Mutating a minibinder against Nocardia NrdH

The target is the glutaredoxin-like protein NrdH from Nocardia.

Target sequence: MTAPKITVYGKPACPGCAMTTKRLDALGVPYTYRDITTDPAAYDTVRMLGYQAVPVVVAGDIHFGGGFRNNELKQLASTFHTAPDITALERAAEKYLMGEDAA

Starting binder sequence: SNIAFLFFKLLVKALSKSKNFKKAIEEVEDIVLEIIYKKLTKTKDKKERKRLLKEMDFITAFAKEFSKNPEPSLEEAEAFLKNNLKFFLQ

This is the structural model for those sequences.
Amino acid sequence: MTAPKITVYGKPACPGCAMTTKRLDALGVPYTYRDITTDPAAYDTVRMLGYQAVPVVVAGDIHFGGGFRNNELKQLASTFHTAPDITALERAAEKYLMGEDAA
Amino acid sequence: SNIAFLFFKLLVKALSKSKNFKKAIEEVEDIVLEIIYKKLTKTKDKKERKRLLKEMDFITAFAKEFSKNPEPSLEEAEAFLKNNLKFFLQ
């Protein structure tokens, strides 16, 4: 049983987006970040899910957003921690090896 | 910092009412994070936003470190809070 892929849709200068990524980091939940201002497919996904604002978090069949959703983030983290935590190690290794390009 | 001071005051109050220290920390953390979010949405000042996010980093790091010992002795809890109190007085 593997943890679901978690995607955070956000944009620059977005306080809710900043709090959401920081909260996931603190909760030990790895995620892929997609910027809706530079990625038209990400923008379309956010709109198709019915959201008018970022952040939006998608984890398999679960999604929530429209702002910082602390309770939903905690609930997601509890589900994630019942699965193997190999994704966090992979993310850390990728960030280190790739030198994380978003400067 | 007003946020760090508020967190500390709420935490001391919650710990005096609960023997479940981990739960008390998590509940106070939730309250403070909501306050930070509300303040962030009301300000456009980049320096204030950066300061608020730095306070979030402190709050979440503190909660994470405290949670590693879910049943600290009273002495351990006091020492941990005391060692971090100087940060609150900045």

Every structure and binding outcome here is a computed prediction, and none has been measured.

Trial 1. Problem: Which binds more strongly, the E29D, M56E variant or the starting design, our first running best? Solution: The starting design, by a wide predicted margin. Binder E29, on helix 2, forms a salt bridge with target R23, while M56, on helix 3, lies against target M19, K22 and R23. The variant cannot be placed reliably. Shortening the acid or burying a new charge could each be responsible.

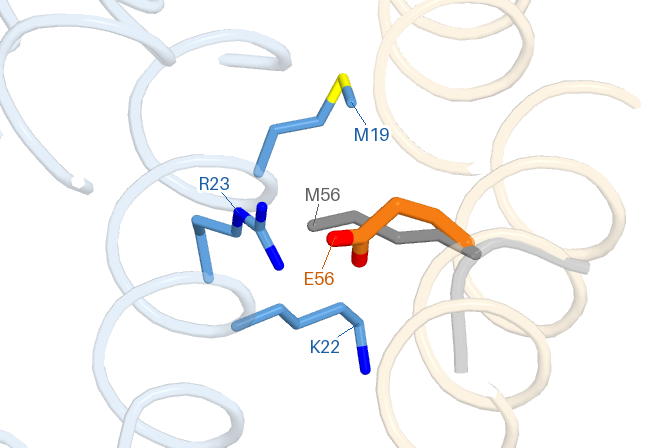
M56E overlaid on the earlier pose, with the old side chain gray, the new one orange and target M19, K22 and R23 blue. The close-ups each come from a single predicted structure, whose polar contacts are dashed; the text counts only contacts that most of the models share.

Trial 2. Problem: Is the binder worse than the running best after E29M, Y37Q and K64L? Solution: Yes, it is predicted to bind far worse, with no dependable pose. The mutations remove the salt bridge to target R23 and a helix 2 ring that meets target M19, G67 and F68 while hydrogen-bonding to the F68 backbone. Binder K64 only grazes target A26, so it seems a less likely cause.

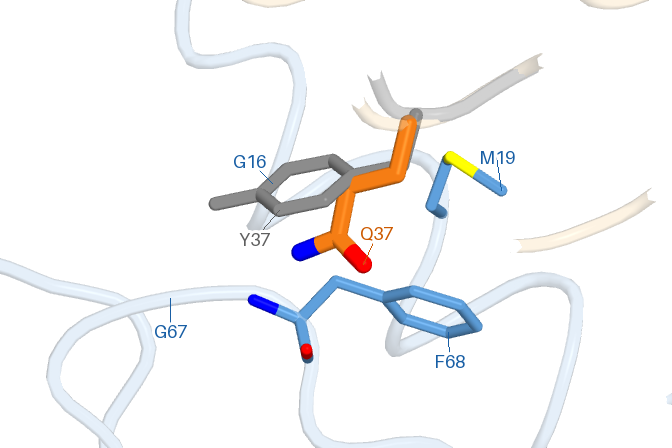
Y37Q overlaid on the earlier pose, near target G16, M19, G67 and F68.

Trial 3. Problem: Do R49V and D57Q strengthen, weaken or preserve binding? Solution: They weaken it greatly, by this estimate. On helix 3, binder R49 touches target P15 and D57 pairs with target K22. The variant's placement is uncertain, but neutral glutamine cannot replace that salt bridge.

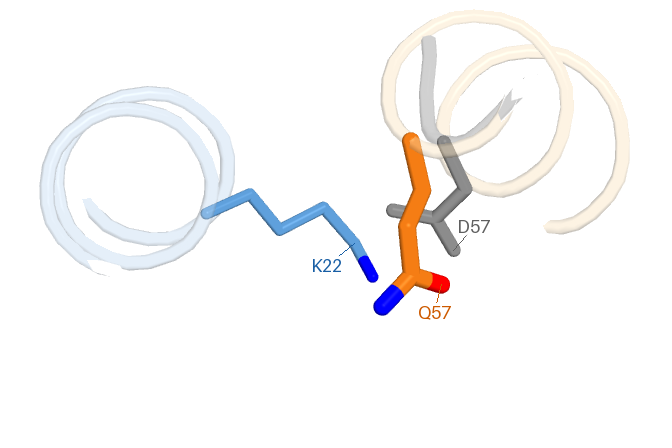
D57Q overlaid on the earlier pose, beside target K22.

Trial 4. Problem: How does E29Y, D30R, L40M rank against the running best? Solution: The running best appears much stronger. On helix 2, binder D30 forms salt bridges with target R23 and K74 and a hydrogen bond with N70, while binder L40 covers target P15 and M19. No trustworthy pose emerges, plausibly because both acids vanish and arginine faces a positive patch.

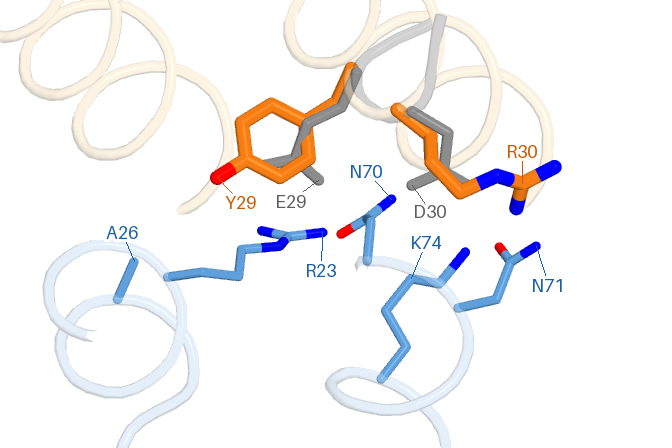
D30R and E29Y overlaid on the earlier pose, near target R23, N70 and K74.

Trial 5. Problem: Do E29P, I36L and Y37R make a worse binder? Solution: Yes, far worse in the prediction, which finds no reliable pose. Proline removes the pairing with target R23 and may distort helix 2. Arginine replaces the ring beside target F68, and leucine reshapes the side chain touching target M19. Their effects cannot be separated.

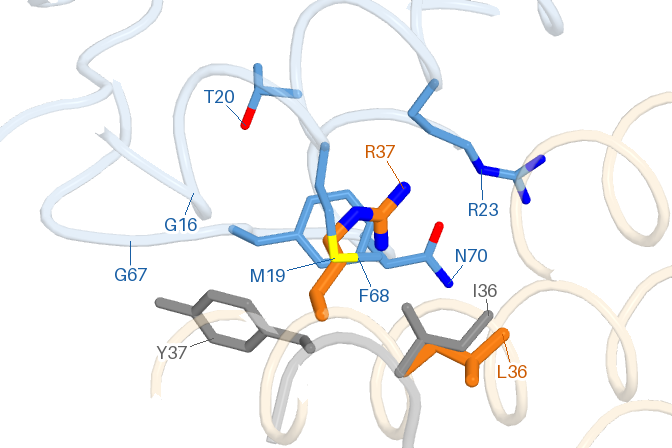
Y37R and I36L overlaid on the earlier pose, near target M19, G67 and F68.

Trial 6. Problem: What is the best estimate for binding after D57W and K64L? Solution: It is expected to weaken sharply. Bulky, uncharged tryptophan cannot form a salt bridge with target K22. The pose is uncertain, but losing that bridge seems more important than altering the faint contact with target A26.

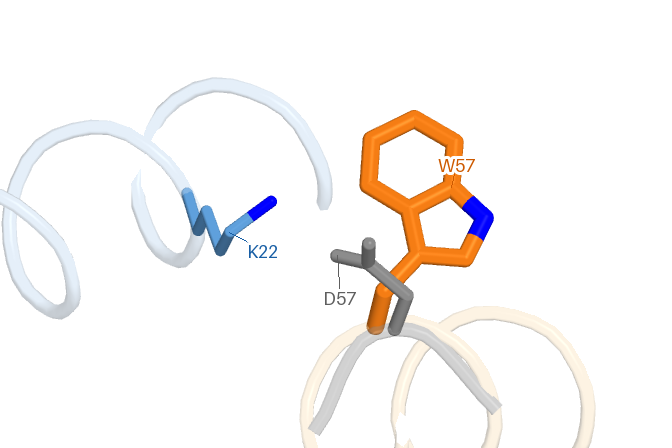
D57W overlaid on the earlier pose, beside target K22.

Trial 7. Problem: Which binds more strongly, the I36W, L53E variant or the running best? Solution: The running best is predicted to win by far. Binder I36 touches target M19, and L53, on helix 3, rests against target A18 and K22. The variant has no convincing pose. Tryptophan may crowd the interface, and glutamate may suit the nonpolar contact poorly despite the nearby lysine.

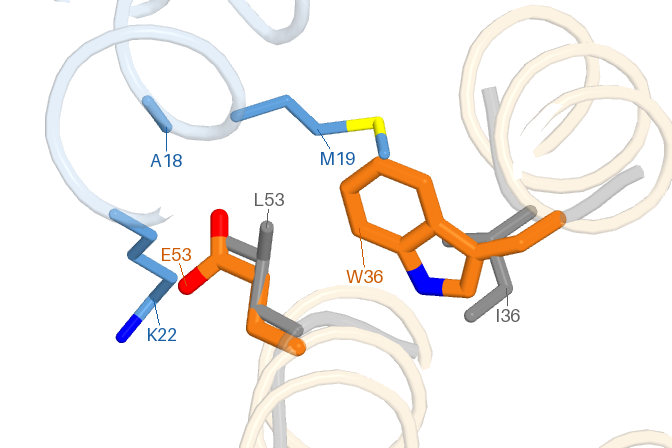
L53E and I36W overlaid on the earlier pose, near target A18, M19 and K22.

Trial 8. Problem: Is the binder worse after L40T and M56T? Solution: Yes, modelled binding is far worse, and the pose is unreliable. Both original side chains touch target M19, and short, polar threonines probably leave it less covered. Neither mutation can be blamed alone.

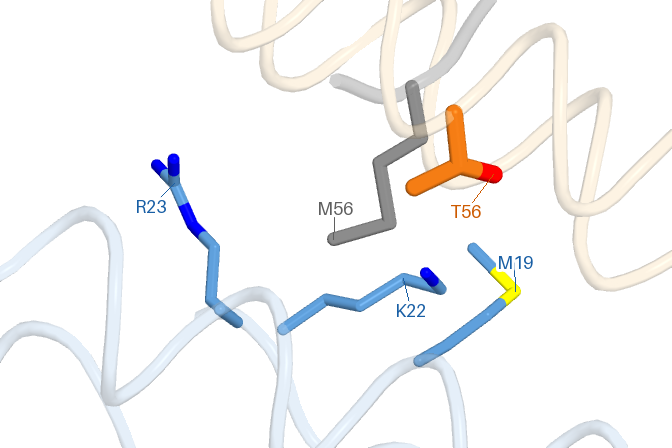
M56T beside target M19, K22 and R23.

Trial 9. Problem: Do R49I and T60L strengthen, weaken or preserve binding? Solution: They strengthen it, by this estimate, and become part of the running best. Binder I49 keeps the contact with target P15. Further along helix 3, T60 touches only target A26, whereas L60 also reaches K22. Binder M56 gains target F68, while binder L33 loses target M19. A better nonpolar fit is plausible, though the credit is shared.

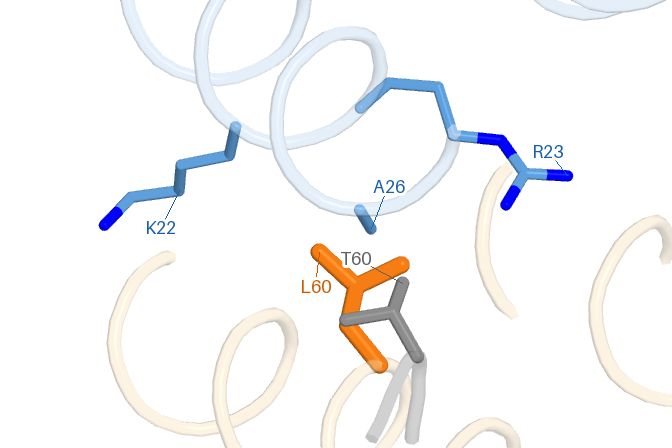
T60L beside target K22, R23 and A26.

Trial 10. Problem: How does Y37E, L40V rank against the running best? Solution: They look equivalent in the prediction, so neither mutation is kept. Binder E37 still touches target M19 and F68 but loses G67 and the backbone hydrogen bond. Binder V40 keeps target P15 and gives up M19. Those contacts are evidently dispensable here, though the structure does not show why.

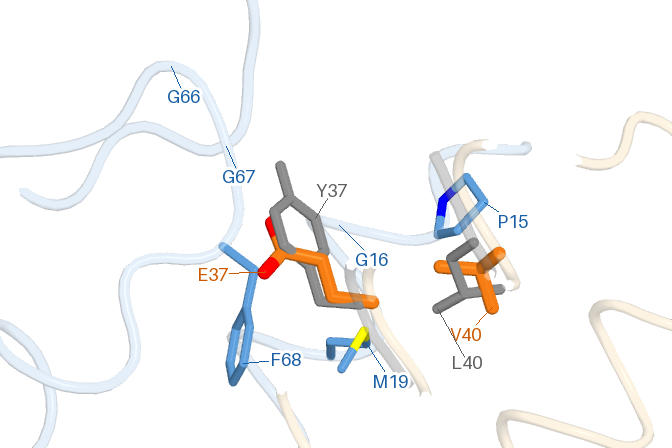
Y37E and L40V near target P15, M19, G67 and F68.

Trial 11. Problem: Do L33I, Y37N and I49R make a worse binder? Solution: Yes, it is predicted to bind worse. On helix 2, binder I33 adds target F68 and N70 to its R23 contact, but N37 keeps only F68, without the hydrogen bond. The restored R49 still touches target P15. Binder L53 gains target M19, and M56 loses target F68. New contacts alone do not guarantee improvement.

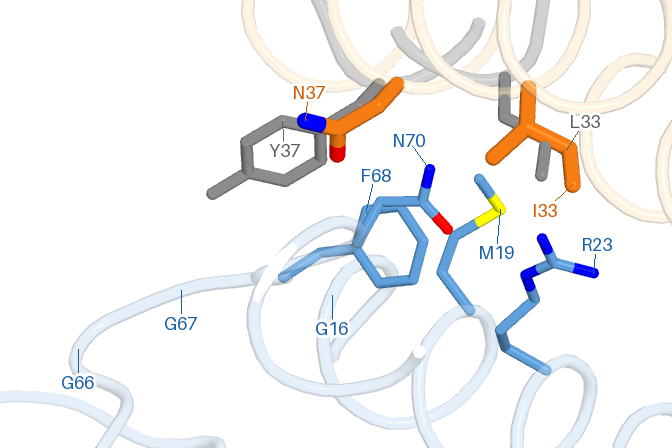
L33I and Y37N near target M19, R23, F68 and N70.

Trial 12. Problem: What is the best estimate for binding after Y37Q and D57N? Solution: It is expected to weaken greatly. Binder Q37 loses target G67 but retains M19, F68 and the backbone hydrogen bond. Binder N57 trades the salt bridge to target K22 for a hydrogen bond, and M56 loses target F68. Since trial 10 tolerates losing the tyrosine, the missing charge is the likelier cause.

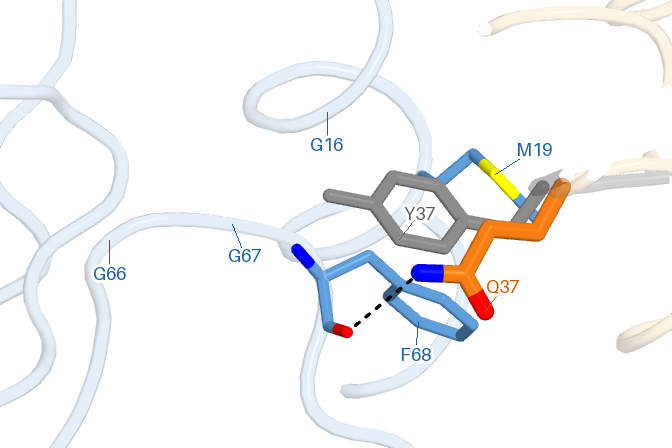
Y37Q near target G16, M19, G67 and F68.

Trial 13. Problem: Which binds more strongly, the E29A, I49Y variant or the running best? Solution: The running best, according to the prediction. Binder Y49 touches target P15 as isoleucine does, but A29 has no lasting target contact. The lost salt bridge to target R23 is the simplest explanation, although the larger ring may contribute.

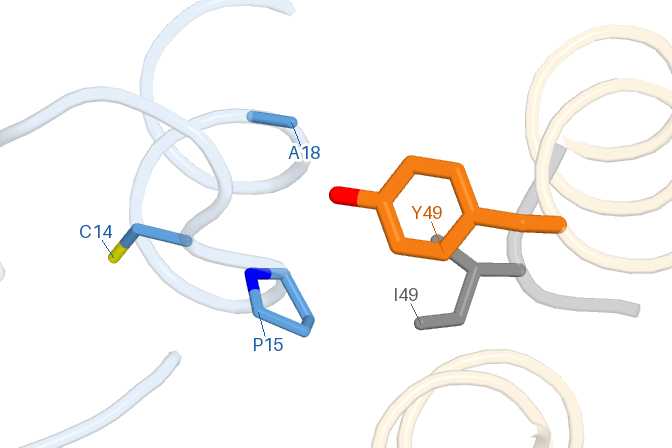
I49Y near target C14, P15 and A18.

Trial 14. Problem: Is the binder worse after E29K and L40E? Solution: Yes, far worse in the model, with no credible pose. Lysine puts a like charge opposite target R23, and glutamate brings a charge to nonpolar target P15 and M19. Either mismatch could disrupt the interface.

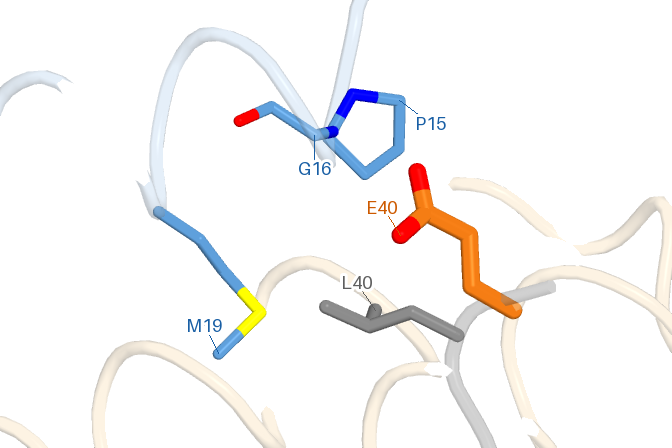
L40E overlaid on the earlier pose, near target P15, G16 and M19.

Trial 15. Problem: Do P70E and E71N strengthen, weaken or preserve binding? Solution: They preserve it, by this estimate, and the running best stands. Both sit in a binder loop that makes no persistent target contact before or after, which fits the lack of effect.

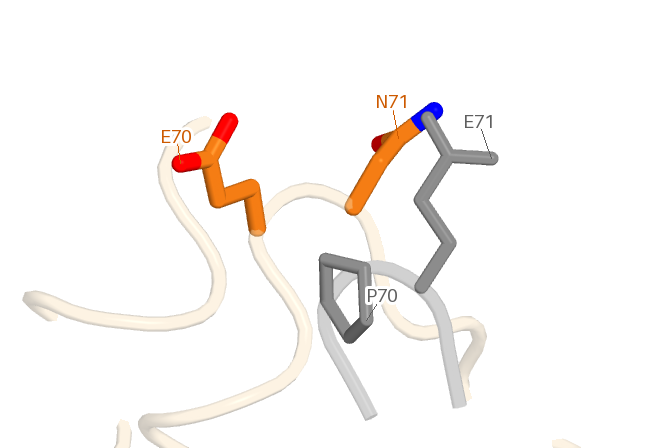
P70E and E71N, with no target residue close enough to draw.

Trial 16. Problem: How does I36V, D57N rank against the running best? Solution: The running best appears far stronger. Binder V36 still meets target M19, and N57 touches target K22 without a salt bridge. The pose shifts, separating binder I49 from target P15 and binder M56 from target F68. The charge pair may help hold helix 3 in place.

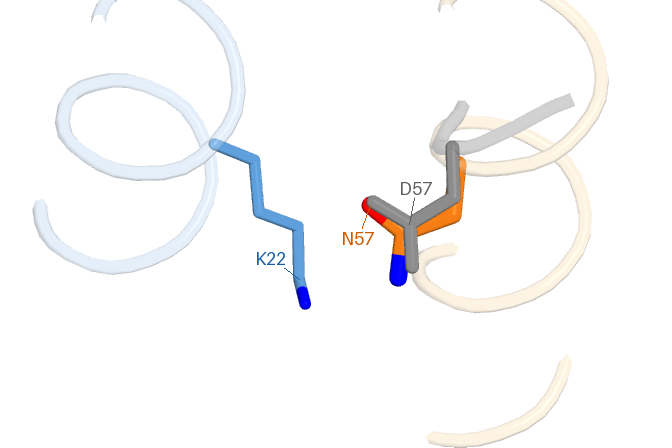
D57N beside target K22, with the old binder overlaid on the new pose.

Trial 17. Problem: Do K9E, T41Q and L81E make a worse binder? Solution: No, it is predicted to bind better and becomes the running best. These positions, on helices 1, 2 and 4 respectively, have no sustained target contact in either design, so contacts do not explain the gain. A more negative binder might suit this positive target face.

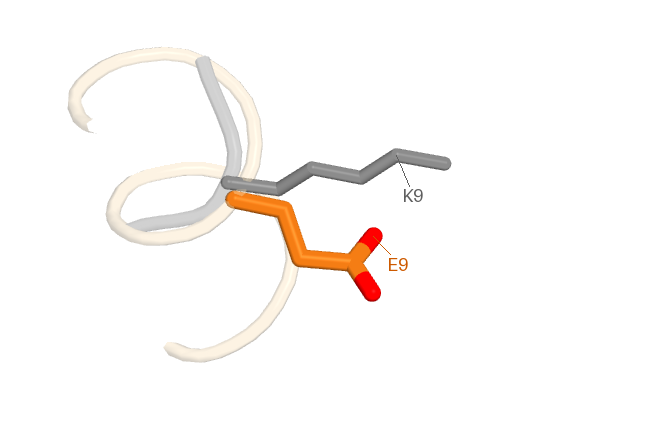
K9E, with no target residue close enough to draw.

Trial 18. Problem: What is the best estimate for binding after A4I and L40T? Solution: It is expected to strengthen, and both mutations are carried forward. Position 4, on helix 1, stays clear of the target. Binder T40 keeps target P15 but releases M19, while binder Y37 gains target G16. The smaller residue may let the ring settle closer, though A4I could act indirectly. Threonine's acceptance here casts suspicion on M56T in trial 8, albeit in a different background.

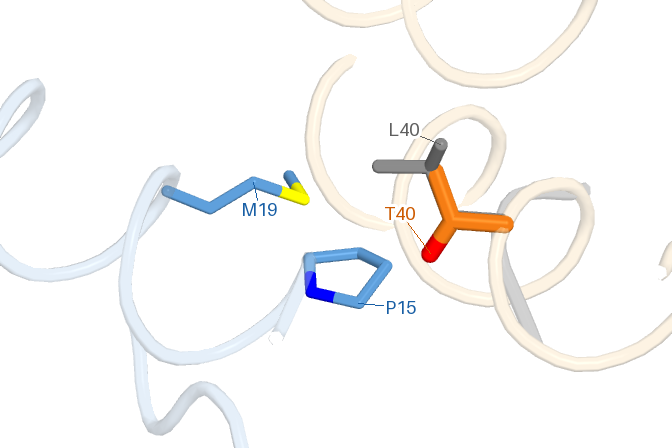
L40T beside target P15 and M19.

Trial 19. Problem: Which binds more strongly, the I36L, D57N, L60F variant or the running best? Solution: The running best is predicted to be stronger and stays. Binder L36 keeps target M19, and F60 adds target R23 to K22 and A26. However, binder N57 offers target K22 a hydrogen bond instead of a salt bridge, and M56 loses target F68. The extra ring contact apparently cannot compensate.

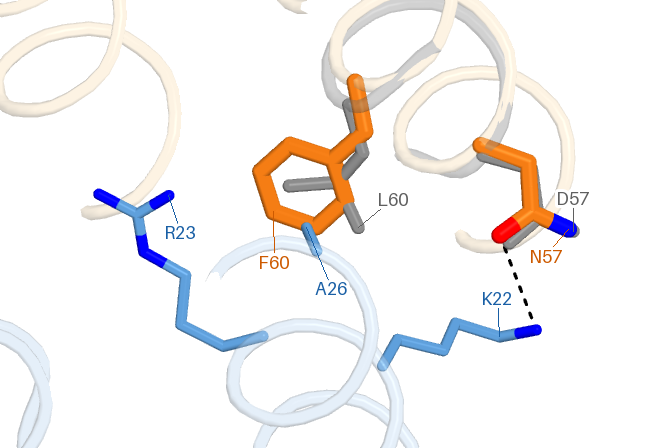
L60F and D57N near target K22, R23 and A26, with the old binder overlaid on the new pose.

The overall best is the trial 18 design, carrying A4I, K9E, L40T, T41Q, R49I, T60L and L81E. Its interface is confidently modelled, and its predicted binding is far better than the starting design's.

Final binder sequence: SNIIFLFFELLVKALSKSKNFKKAIEEVEDIVLEIIYKKTQKTKDKKEIKRLLKEMDFILAFAKEFSKNPEPSLEEAEAFEKNNLKFFLQ

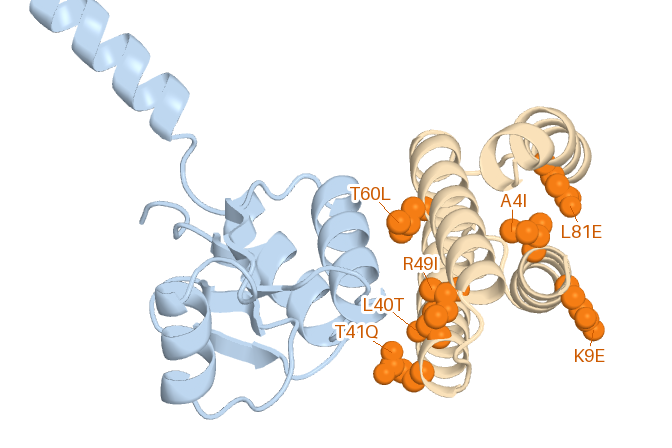
The final complex, with the target pale blue, the binder pale orange and side chains that differ from the start as orange spheres.

The predictions favor acids facing this target's positive residues: binder E29 opposite R23, D30 opposite R23 and K74, and D57 opposite K22. Every variant replacing one fares worse, although always alongside other mutations.

They also favor nonpolar side chains along the target helix running from P15 to A26, supplied by binder L33, I36, I49, L53, M56 and L60. Binder Y37 covers target G16, M19, G67 and F68, though glutamate is tolerated there alongside L40V. Position 40 accepts a small valine or threonine against target P15.

The changes to avoid, on these predictions, are neutralizing or reversing the three acids and, more tentatively, placing charge at binder positions 40, 53 or 56, shrinking M56, or putting a bulky ring at 36.